# Mutating a nanobody against a HIT domain-containing protein

The target is a HIT domain-containing protein from Candidatus Woesearchaeota.

Target sequence: MKDPYAHLNIRSFTFWDLYLHEQQYPYVGRSYAWAKRDANTVLEITAQEREELYTLIIPAWWKVLKQLFNPDRPNIACFGNEAPHLHYHLIPRYRHNVFVQGIPFTDPKPDKNYAPYEKRVLPVEVLCHIKEEMQSTIEKIVEELVSSQGDKTSFK

Starting nanobody, numbered sequentially: QVQLQESGGGLVQPGGSLRLSCSASGSIFSKLSIGWYRQALGKQRELVANISSRGYTYYIDSVKGRFTISRDNAKNMVYLQMNSLKPEDTAVYFCNAQPAFYVERDDSGSYWGQGTQVTVSS

The two are predicted to dock like this:
């Protein structure tokens, strides 16, 4: 079966794929980490999956967003109601506007739950532009994080 | 450095039309998103229409179907064709230029013109 979201894949990792979420407004850079293994709930997560997600993927995602859009706070959640598969939502919250191709993205209530929010359909070209910028930015950040982790584990 | 100059404002009757022009100095014009904002007396400045460097257009709901934004990168020009004008369209109209991703908190790379007055009155 063809992956209908392949055009939104930011980066593949060992145990997860990182995708740009198609509902970008108002949280530019909103993403999700999708487990490669056929797993259902967070209760099935392995130690290796947890380690990669929390020590590499989430930090890399946040550093990419800080560089590109300067968000204020990450919201990290694992639900699975609509898509019963192990995945994590990565939702950046903003106390300022970010303009994407001149369109203002305004987080309406940064002190409150991310939902509900005004949903806007964005052109695929806008989504692809955001994804491409995140793709081009994340590789160096991942390299730096992996190098830093190796250095830490190498010293006693 | 980008300098922006608006022109084409004036007095017009309700239902009339005006065409605003924004000319830009500088070689990076084709890489910028260009927007028209307006500020009515006593009101905050609001986005009206925007055209990205790649030609994607955006309009606020109150002007959709009446206003058309376009750009000519060879001439470093952006135009706002305003049709079916209403008294509530009365404002100073400003041209704005930004990179494709602009973070409002770090105000660098955003440029404004001086504005042109549009008055719609009977």
């Amino acid at each position: 079966m063809k992956d209908p979201y392949a055009h939104l894949n930011i980066r593949s990792f060992t145990f997860w794929d990182l995708y740009l979420h198609e509902q970008q407004y108002p949280y530019v850079g909103r993403s999700y980490a999708w487990a490669k293994r056929d797993a259902n709930t967070v209760l099935e997560i392995t130690a290796q999956e947890r380690e990669e997600l929390y020590t590499l993927i989430i930090p890399a995602w946040w550093k990419v967003l800080k560089q590109l859009f300067n968000p204020d706070r990450p919201n990290i959640a694992c639900f699975g109601n609509e898509a019963p598969h192990l995945h994590y939502h990565l939702i950046p919250r903003y106390r300022h506007n970010v303009f994407v191709q001149g369109i203002p993205f305004t987080d309406p209530k940064p002190d409150k739950n991310y939902a509900p929010y005004e949903k806007r359909v964005l052109p695929v070209e806008v989504l692809c532009h955001i994804k491409e910028e995140m793709q081009s930015t994340i590789e160096k950040i991942v390299e730096e994080l992996v190098s830093s982790q190796g250095d830490k584990t190498s010293f006693k | 450095q980008v300098q922006l100059q608006e022109s084409g404002g004036g007095l017009v009757q309700p239902g009339g039309s005006l065409r605003l022009s924004c000319s830009a100095s500088g070689s990076i014009f084709s890489k910028l998103s260009i927007g028209w904002y307006r500020q009515a007396l006593g009101k905050q400045r609001e986005l009206v229409a925007n055209i990205s460097s790649r030609g994607y257009t955006y309009y606020i709901d109150s002007v959709k179907g009446r206003f058309t934004i376009s750009r000519d990168n060879a001439k470093n020009m952006v135009y706002l064709q305003m049709n079916s004008l209403k008294p509530e369209d009365t404002a100073v109209y400003f041209c704005n230029a930004q990179p494709a991703f602009y973070v409002e908190r770090d105000d660098s790379g955003s440029y404004w013109g001086q504005g042109t007055q549009v008055t719609v009155s009977s």

All structures and binding outcomes here are computed predictions, and none comes from an experiment.

## 1. Position 56

The first design mutates the nanobody's CDR2 from Y to I at position 56 and is expected to be a stronger binder. Y56 rests against the target's I103, P123 and V126, while I56 only grazes Q101, P123, E125 and V126. Elsewhere, nanobody Y58 gains contact with target P104, and nanobody R105 hydrogen bonds to the backbone of target N70. A smaller hydrophobic side chain may let the surrounding interface settle better. I56 is carried forward.

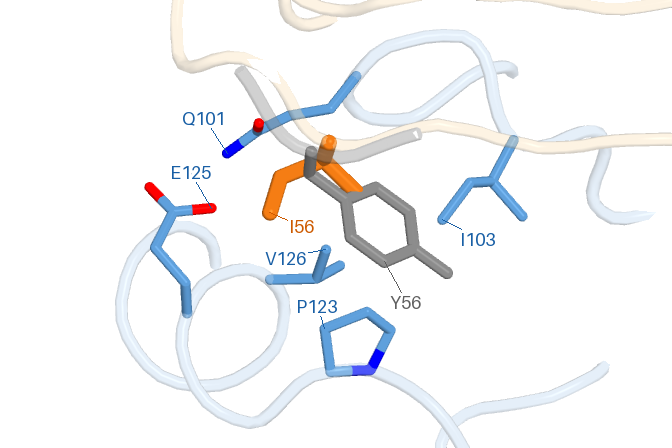
Y to I at position 56, with the old side chain gray, the new one orange and target Q101, I103, P123, E125 and V126 blue. Each close-up shows one of several predicted models, with close polar atoms joined by dashes; a bond that most other predictions lack is treated as absent in the text.

## 2. Position 101

F to I at position 101, in CDR3, brings a large predicted gain. Isoleucine keeps the ring's contacts with target F69, H129 and E133 and gives up the one with V100. Nanobody N50 gains a hydrogen bond to the backbone of target G102, and I56 now presses against target Q101. A compact, branched side chain probably fits this helical surface better than a ring does. The mutation is kept.

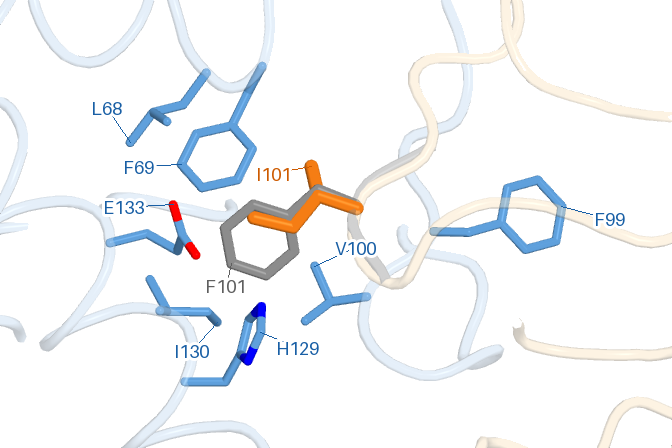
F to I at position 101, with target F69, V100, H129 and E133.

## 3. Position 33

With S to A at position 33, in CDR1, predicted affinity is essentially unchanged. Serine only brushes target Q101 and G102, and alanine brushes G102 alone, so the hydroxyl seems to contribute little. The best design so far retains S33.

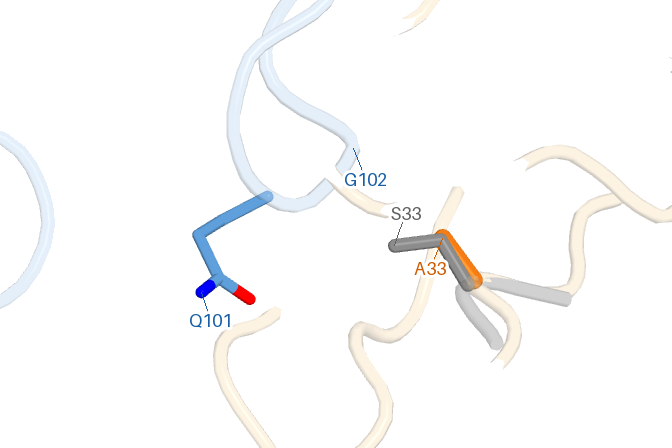
S to A at position 33, near target Q101 and G102.

## 4. Position 101

I to Y at position 101 makes the modelled interaction much weaker. I101 sits against target F69, H129 and E133, but the tyrosine design cannot be placed reliably on the target. Tyrosine restores a bulky ring and adds a hydroxyl, which may be hard to accommodate here. I101 stays.

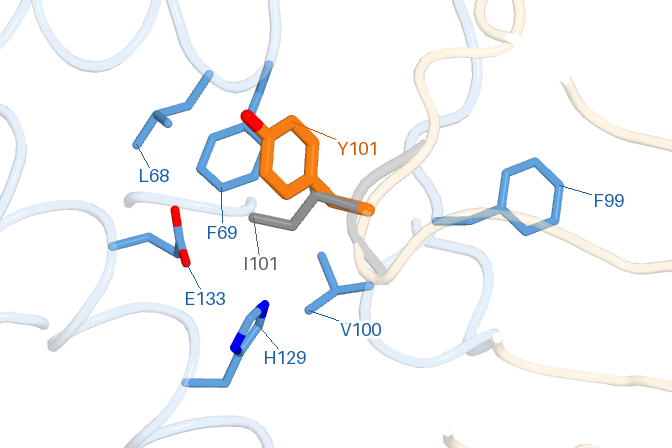
I to Y at position 101, with target F69, V100, H129 and E133.

## 5. Positions 33, 103 and 105

Together, S to R at position 33, V to F at position 103 and R to K at position 105 are computed to be highly unfavorable. In the best design so far, CDR3's V103 lies against target F69 and H96, while R105 forms a salt bridge with D72 and hydrogen bonds with H96 and the N70 backbone. Lysine keeps the charge but offers fewer hydrogen bond donors, and the other two mutations add bulk. With no dependable binding geometry, the cause remains open. All three are dropped.

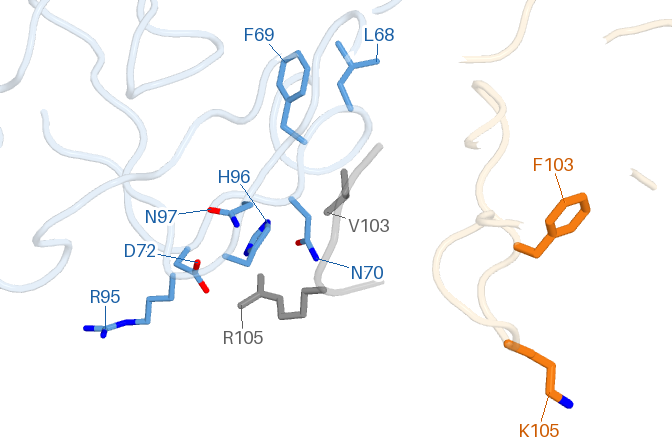
V to F at position 103 and R to K at position 105, overlaid on the earlier pose, with target F69, N70, D72 and H96.

## 6. Position 102

Y to E at position 102, in CDR3, is expected to reduce affinity sharply. Nanobody Y102 forms a backbone-to-backbone hydrogen bond with target F99 and also rests against that residue. The glutamate design has no well-defined position on the target. Any such backbone bond should be chemically possible with glutamate too, so the likelier problem is trading a ring for a charge beside F99. Y102 is retained.

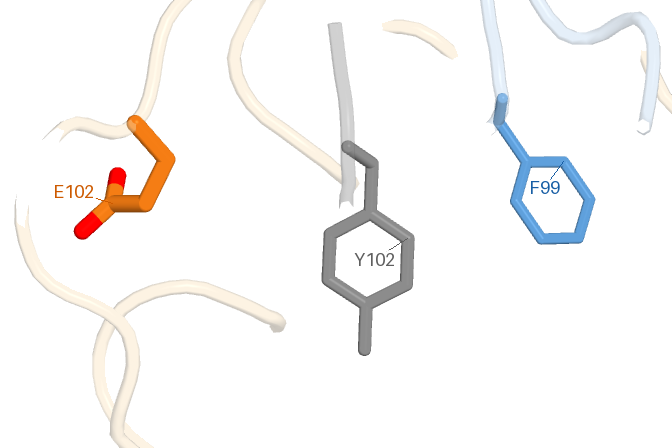
Y to E at position 102, overlaid on the earlier pose, beside target F99.

## 7. Positions 33, 34 and 54

This design combines S to T at position 33, I to M at position 34 and R to L at position 54, and the modelled interaction gets stronger. In CDR1, T33 skims target Q101 and G102 just as serine does, and neither residue at 34 makes a lasting target contact. In CDR2, L54 sits firmly against target Q101, which R54 only grazes. That contact is a plausible source of the gain, although no design separates the three mutations. All are carried forward.

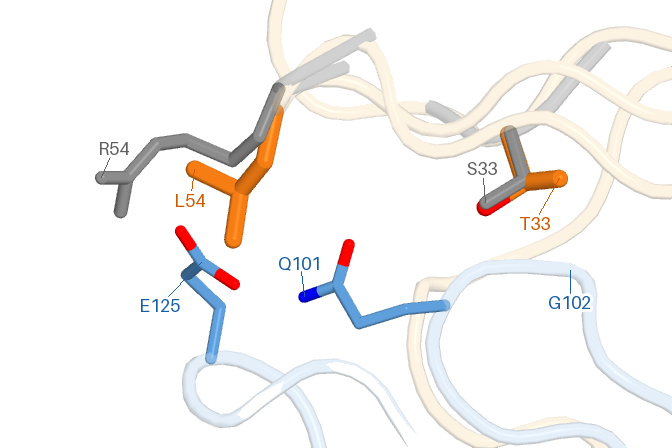
R to L at position 54 and S to T at position 33, with target Q101, G102 and E125.

## 8. Positions 52, 56 and 102

A large predicted loss follows S to Y at position 52, I to S at position 56 and Y to W at position 102. Before the mutations, CDR2's S52 hydrogen bonds to target Q101, I56 contacts Q101, I103 and P123, and nanobody Y102 pairs with F99. Afterwards, the placement is too uncertain to assign contacts. Crowding at 52 or 102 could be responsible, as could lost hydrophobic surface at 56. The design is set aside.

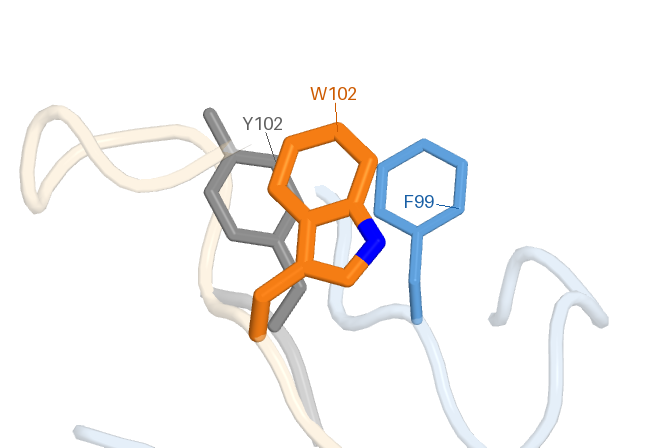
Y to W at position 102, beside target F99.

## 9. Position 50

N to R at position 50, in CDR2, is expected to give a much weaker binder. Like asparagine, arginine contacts target G102 and hydrogen bonds to its backbone. Nanobody L54 gains contact with target E125, and nanobody R105 and D106 gain hydrogen bonds to N70. However, I56 loses target Q101, and nanobody Q98 loses target F99. The long, charged side chain may shift the interface, but these contacts do not explain so large a drop. N50 stays.

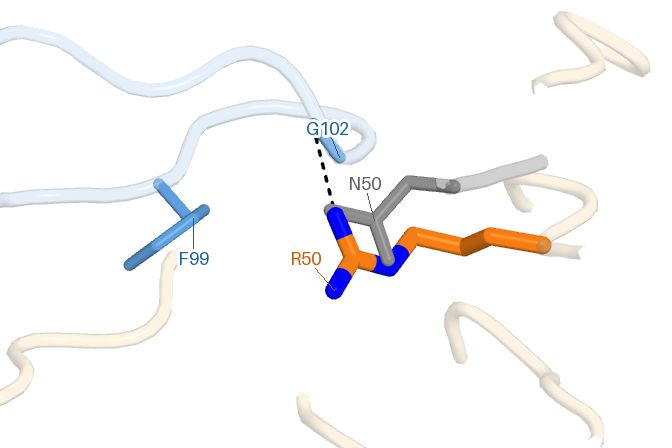
N to R at position 50, with target F99 and G102.

## 10. Position 58

Y to F at position 58, in CDR2, is computed to be about neutral. Both rings lie against target P104, which suggests that the hydroxyl is dispensable. The best design so far keeps Y58.

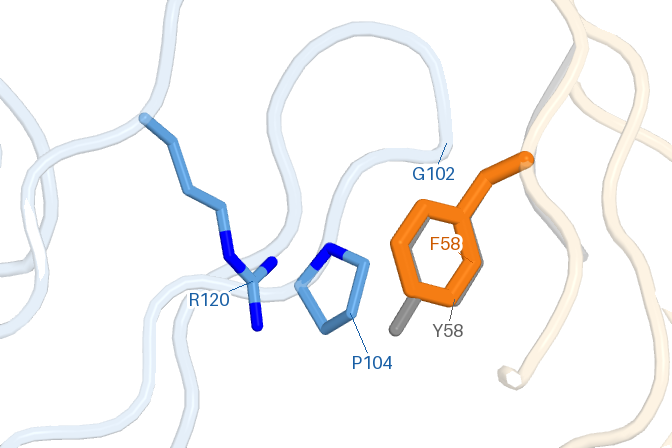
Y to F at position 58, with target G102, P104 and R120.

## 11. Positions 53, 58 and 102

S to G at position 53, Y to R at position 58 and Y to F at position 102 are together expected to reduce affinity greatly. Position 53 still just reaches target Q101, R58 contacts I103 as well as P104, and nanobody F102 preserves both interactions with F99. The losses lie elsewhere: I56 leaves target Q101 and I103, and nanobody Q98 leaves F99. Glycine's flexibility or arginine's charge may unsettle CDR2, though neither is tested alone. None is kept.

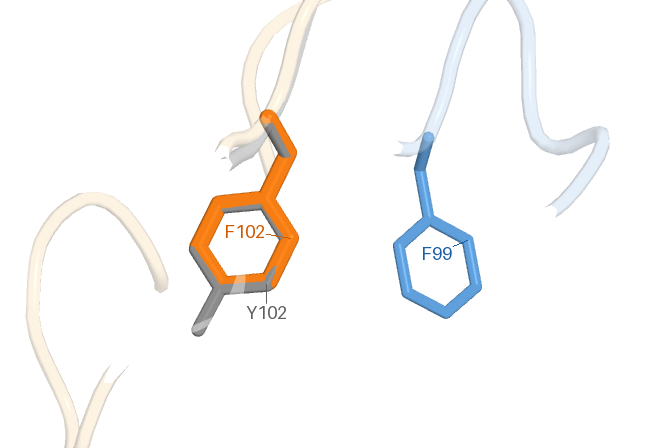
Y to F at position 102, beside target F99.

## 12. Position 56

On its own, I to S at position 56 makes the modelled interaction weaker. Isoleucine covers target Q101, I103 and P123, whereas serine only skims E125. Nanobody S52 also loses its hydrogen bond to target Q101, and L54 loses its contact there. Taken with the first design, this suggests that 56 suits a medium-sized hydrophobic residue, which may also support its neighbors. I56 remains.

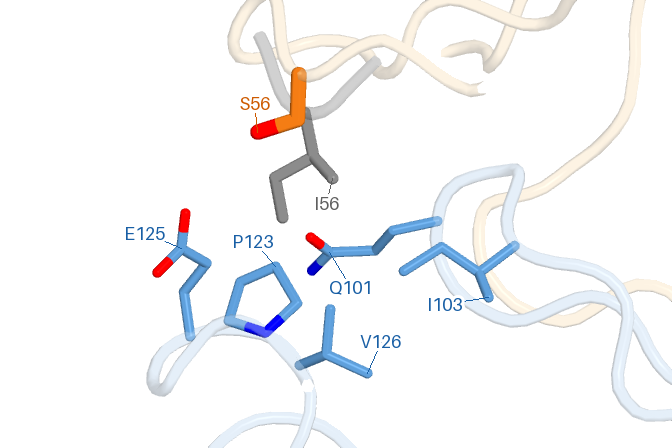
I to S at position 56, with target Q101, I103, P123 and E125.

## 13. Positions 52, 56 and 101

Combining S to Q at position 52, I to E at position 56 and I to S at position 101 produces a steep predicted loss. The design finds no reliable placement. It lengthens the hydrogen bond partner of target Q101, puts a charge where isoleucine meets target I103 and P123, and removes hydrophobic bulk facing F69 and H129. Any of these could contribute, and all are discarded.

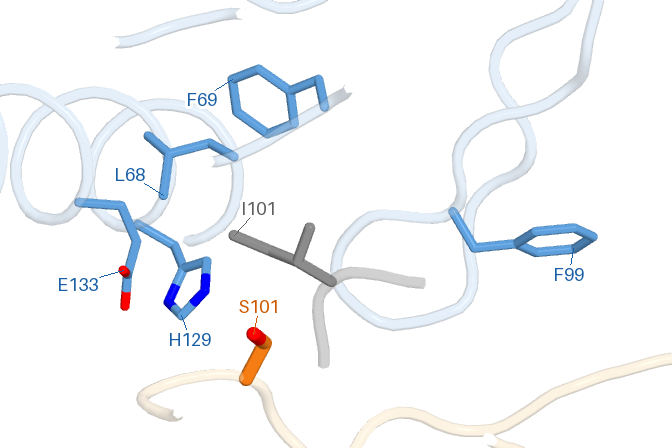
I to S at position 101, overlaid on the earlier pose, with target F69, H129 and E133.

## 14. Positions 52, 56 and 100

The design with S to I at position 52, I to L at position 56 and A to I at position 100 is expected to be a far weaker binder. I52 still contacts target Q101 but has no hydroxyl to bond with it. L56 holds only P123, and L54 also loses Q101. In CDR3, I100 keeps alanine's backbone bond with target Q101 and adds contacts with Q101 and H129, while nanobody D106 gains a hydrogen bond to target N70. These additions apparently fail to offset CDR2's looser hold, and the design is not kept.

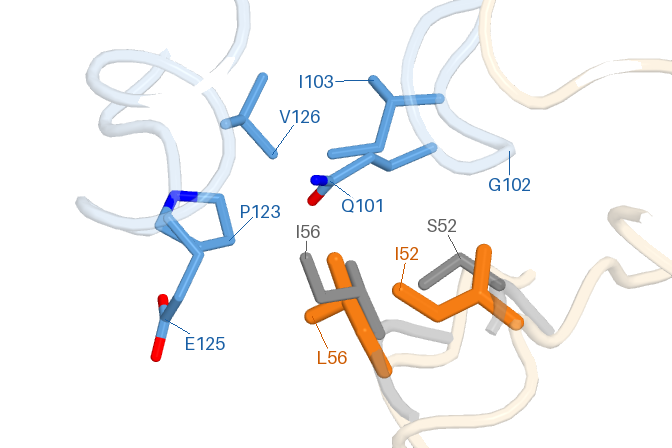
I to L at position 56 and S to I at position 52, with target Q101, I103 and P123.

## 15. Position 102

Y to E at position 102, now in the background containing T33, M34 and L54, is again computed to be highly unfavorable. Tyrosine's pairing with target F99 gives way to an uncertain placement. The repeat supports the inference that a negative charge is a poor substitute for this ring. Y102 stays.

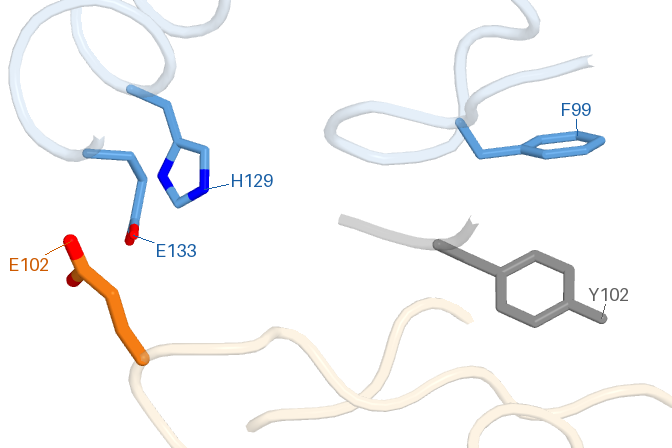
Y to E at position 102, overlaid on the earlier pose, with target F99, H129 and E133.

## 16. Position 102

Y to F at position 102 leaves the modelled interaction about the same. Phenylalanine keeps both the backbone hydrogen bond and the close contact with target F99, so the ring appears to matter more than the hydroxyl. This also points to the mutations at 53 and 58 as likelier causes of the loss in design 11. The best design so far retains Y102.

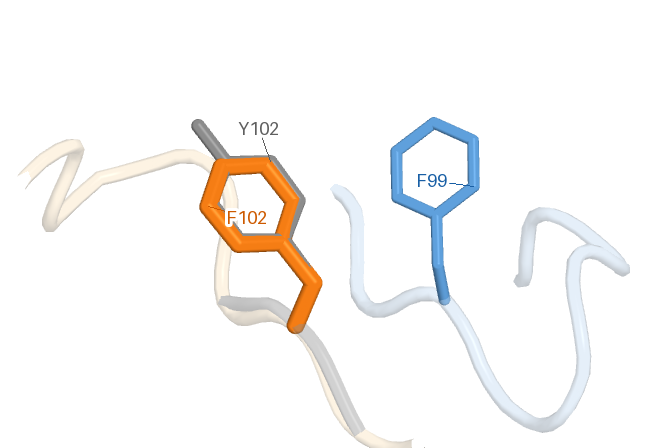
Y to F at position 102, beside target F99.

## 17. Positions 50, 101 and 103

N to D at position 50, I to V at position 101 and V to Y at position 103 add up to a large predicted loss. The design cannot be positioned with confidence. Aspartate lacks the amide donor that asparagine may use with the backbone of target G102. Valine offers less surface to target F69, H129 and E133, and tyrosine may crowd F69 and H96. Their separate effects are unknown, and none is adopted.

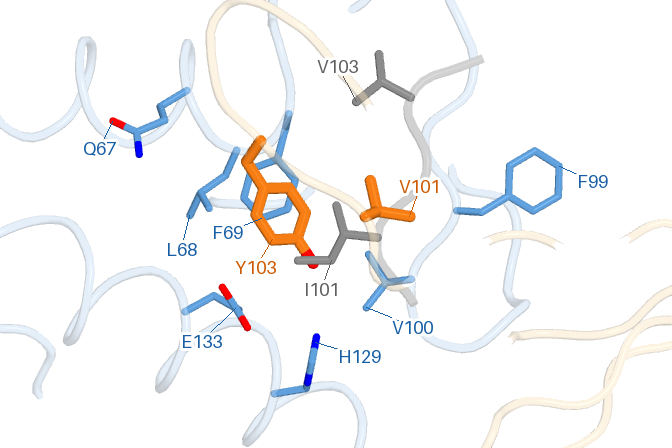
V to Y at position 103 and I to V at position 101, overlaid on the earlier pose, with target F69, H129 and E133.

## What the predictions favor

Design 7 is the best overall and is expected to be a much stronger binder than the starting nanobody, with a confidently predicted interface. It carries T33, M34, L54, I56 and I101.

Final sequence: QVQLQESGGGLVQPGGSLRLSCSASGSIFSKLTMGWYRQALGKQRELVANISSLGITYYIDSVKGRFTISRDNAKNMVYLQMNSLKPEDTAVYFCNAQPAIYVERDDSGSYWGQGTQVTVSS

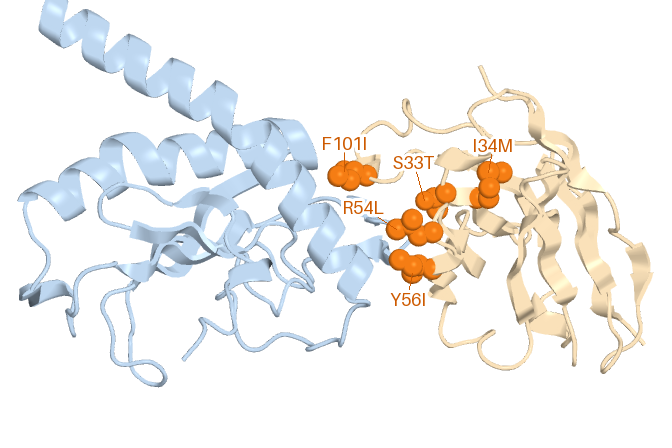
The final complex, with the target pale blue, the nanobody pale orange and the mutated side chains as orange spheres.

CDR3 runs along the target, with nanobody A100, Y102 and E104 forming backbone hydrogen bonds to target Q101, F99 and N97, respectively. The predictions favor isoleucine over phenylalanine or tyrosine at nanobody position 101, facing target F69, H129 and E133. At 102, they favor tyrosine or phenylalanine against F99. Nanobody V103 contacts target F69 and H96, and R105 forms a salt bridge with D72, though neither is mutated alone.

CDR2 holds the target's Q101 and the residues following it. The favored design has neutral hydrogen bonding side chains at 50 and 52, leucine at 54, isoleucine at 56 and a ring at 58. That ring and framework L47 both meet target P104.

The clearest things to avoid in the nanobody are arginine at 50, serine at 56, tyrosine at 101 and glutamate at 102. Other substitutions lose predicted affinity only in combinations, so their individual effects remain uncertain. Overall, the predictions favor compact hydrophobic side chains at 56 and 101, with the surrounding hydrogen bonds preserved.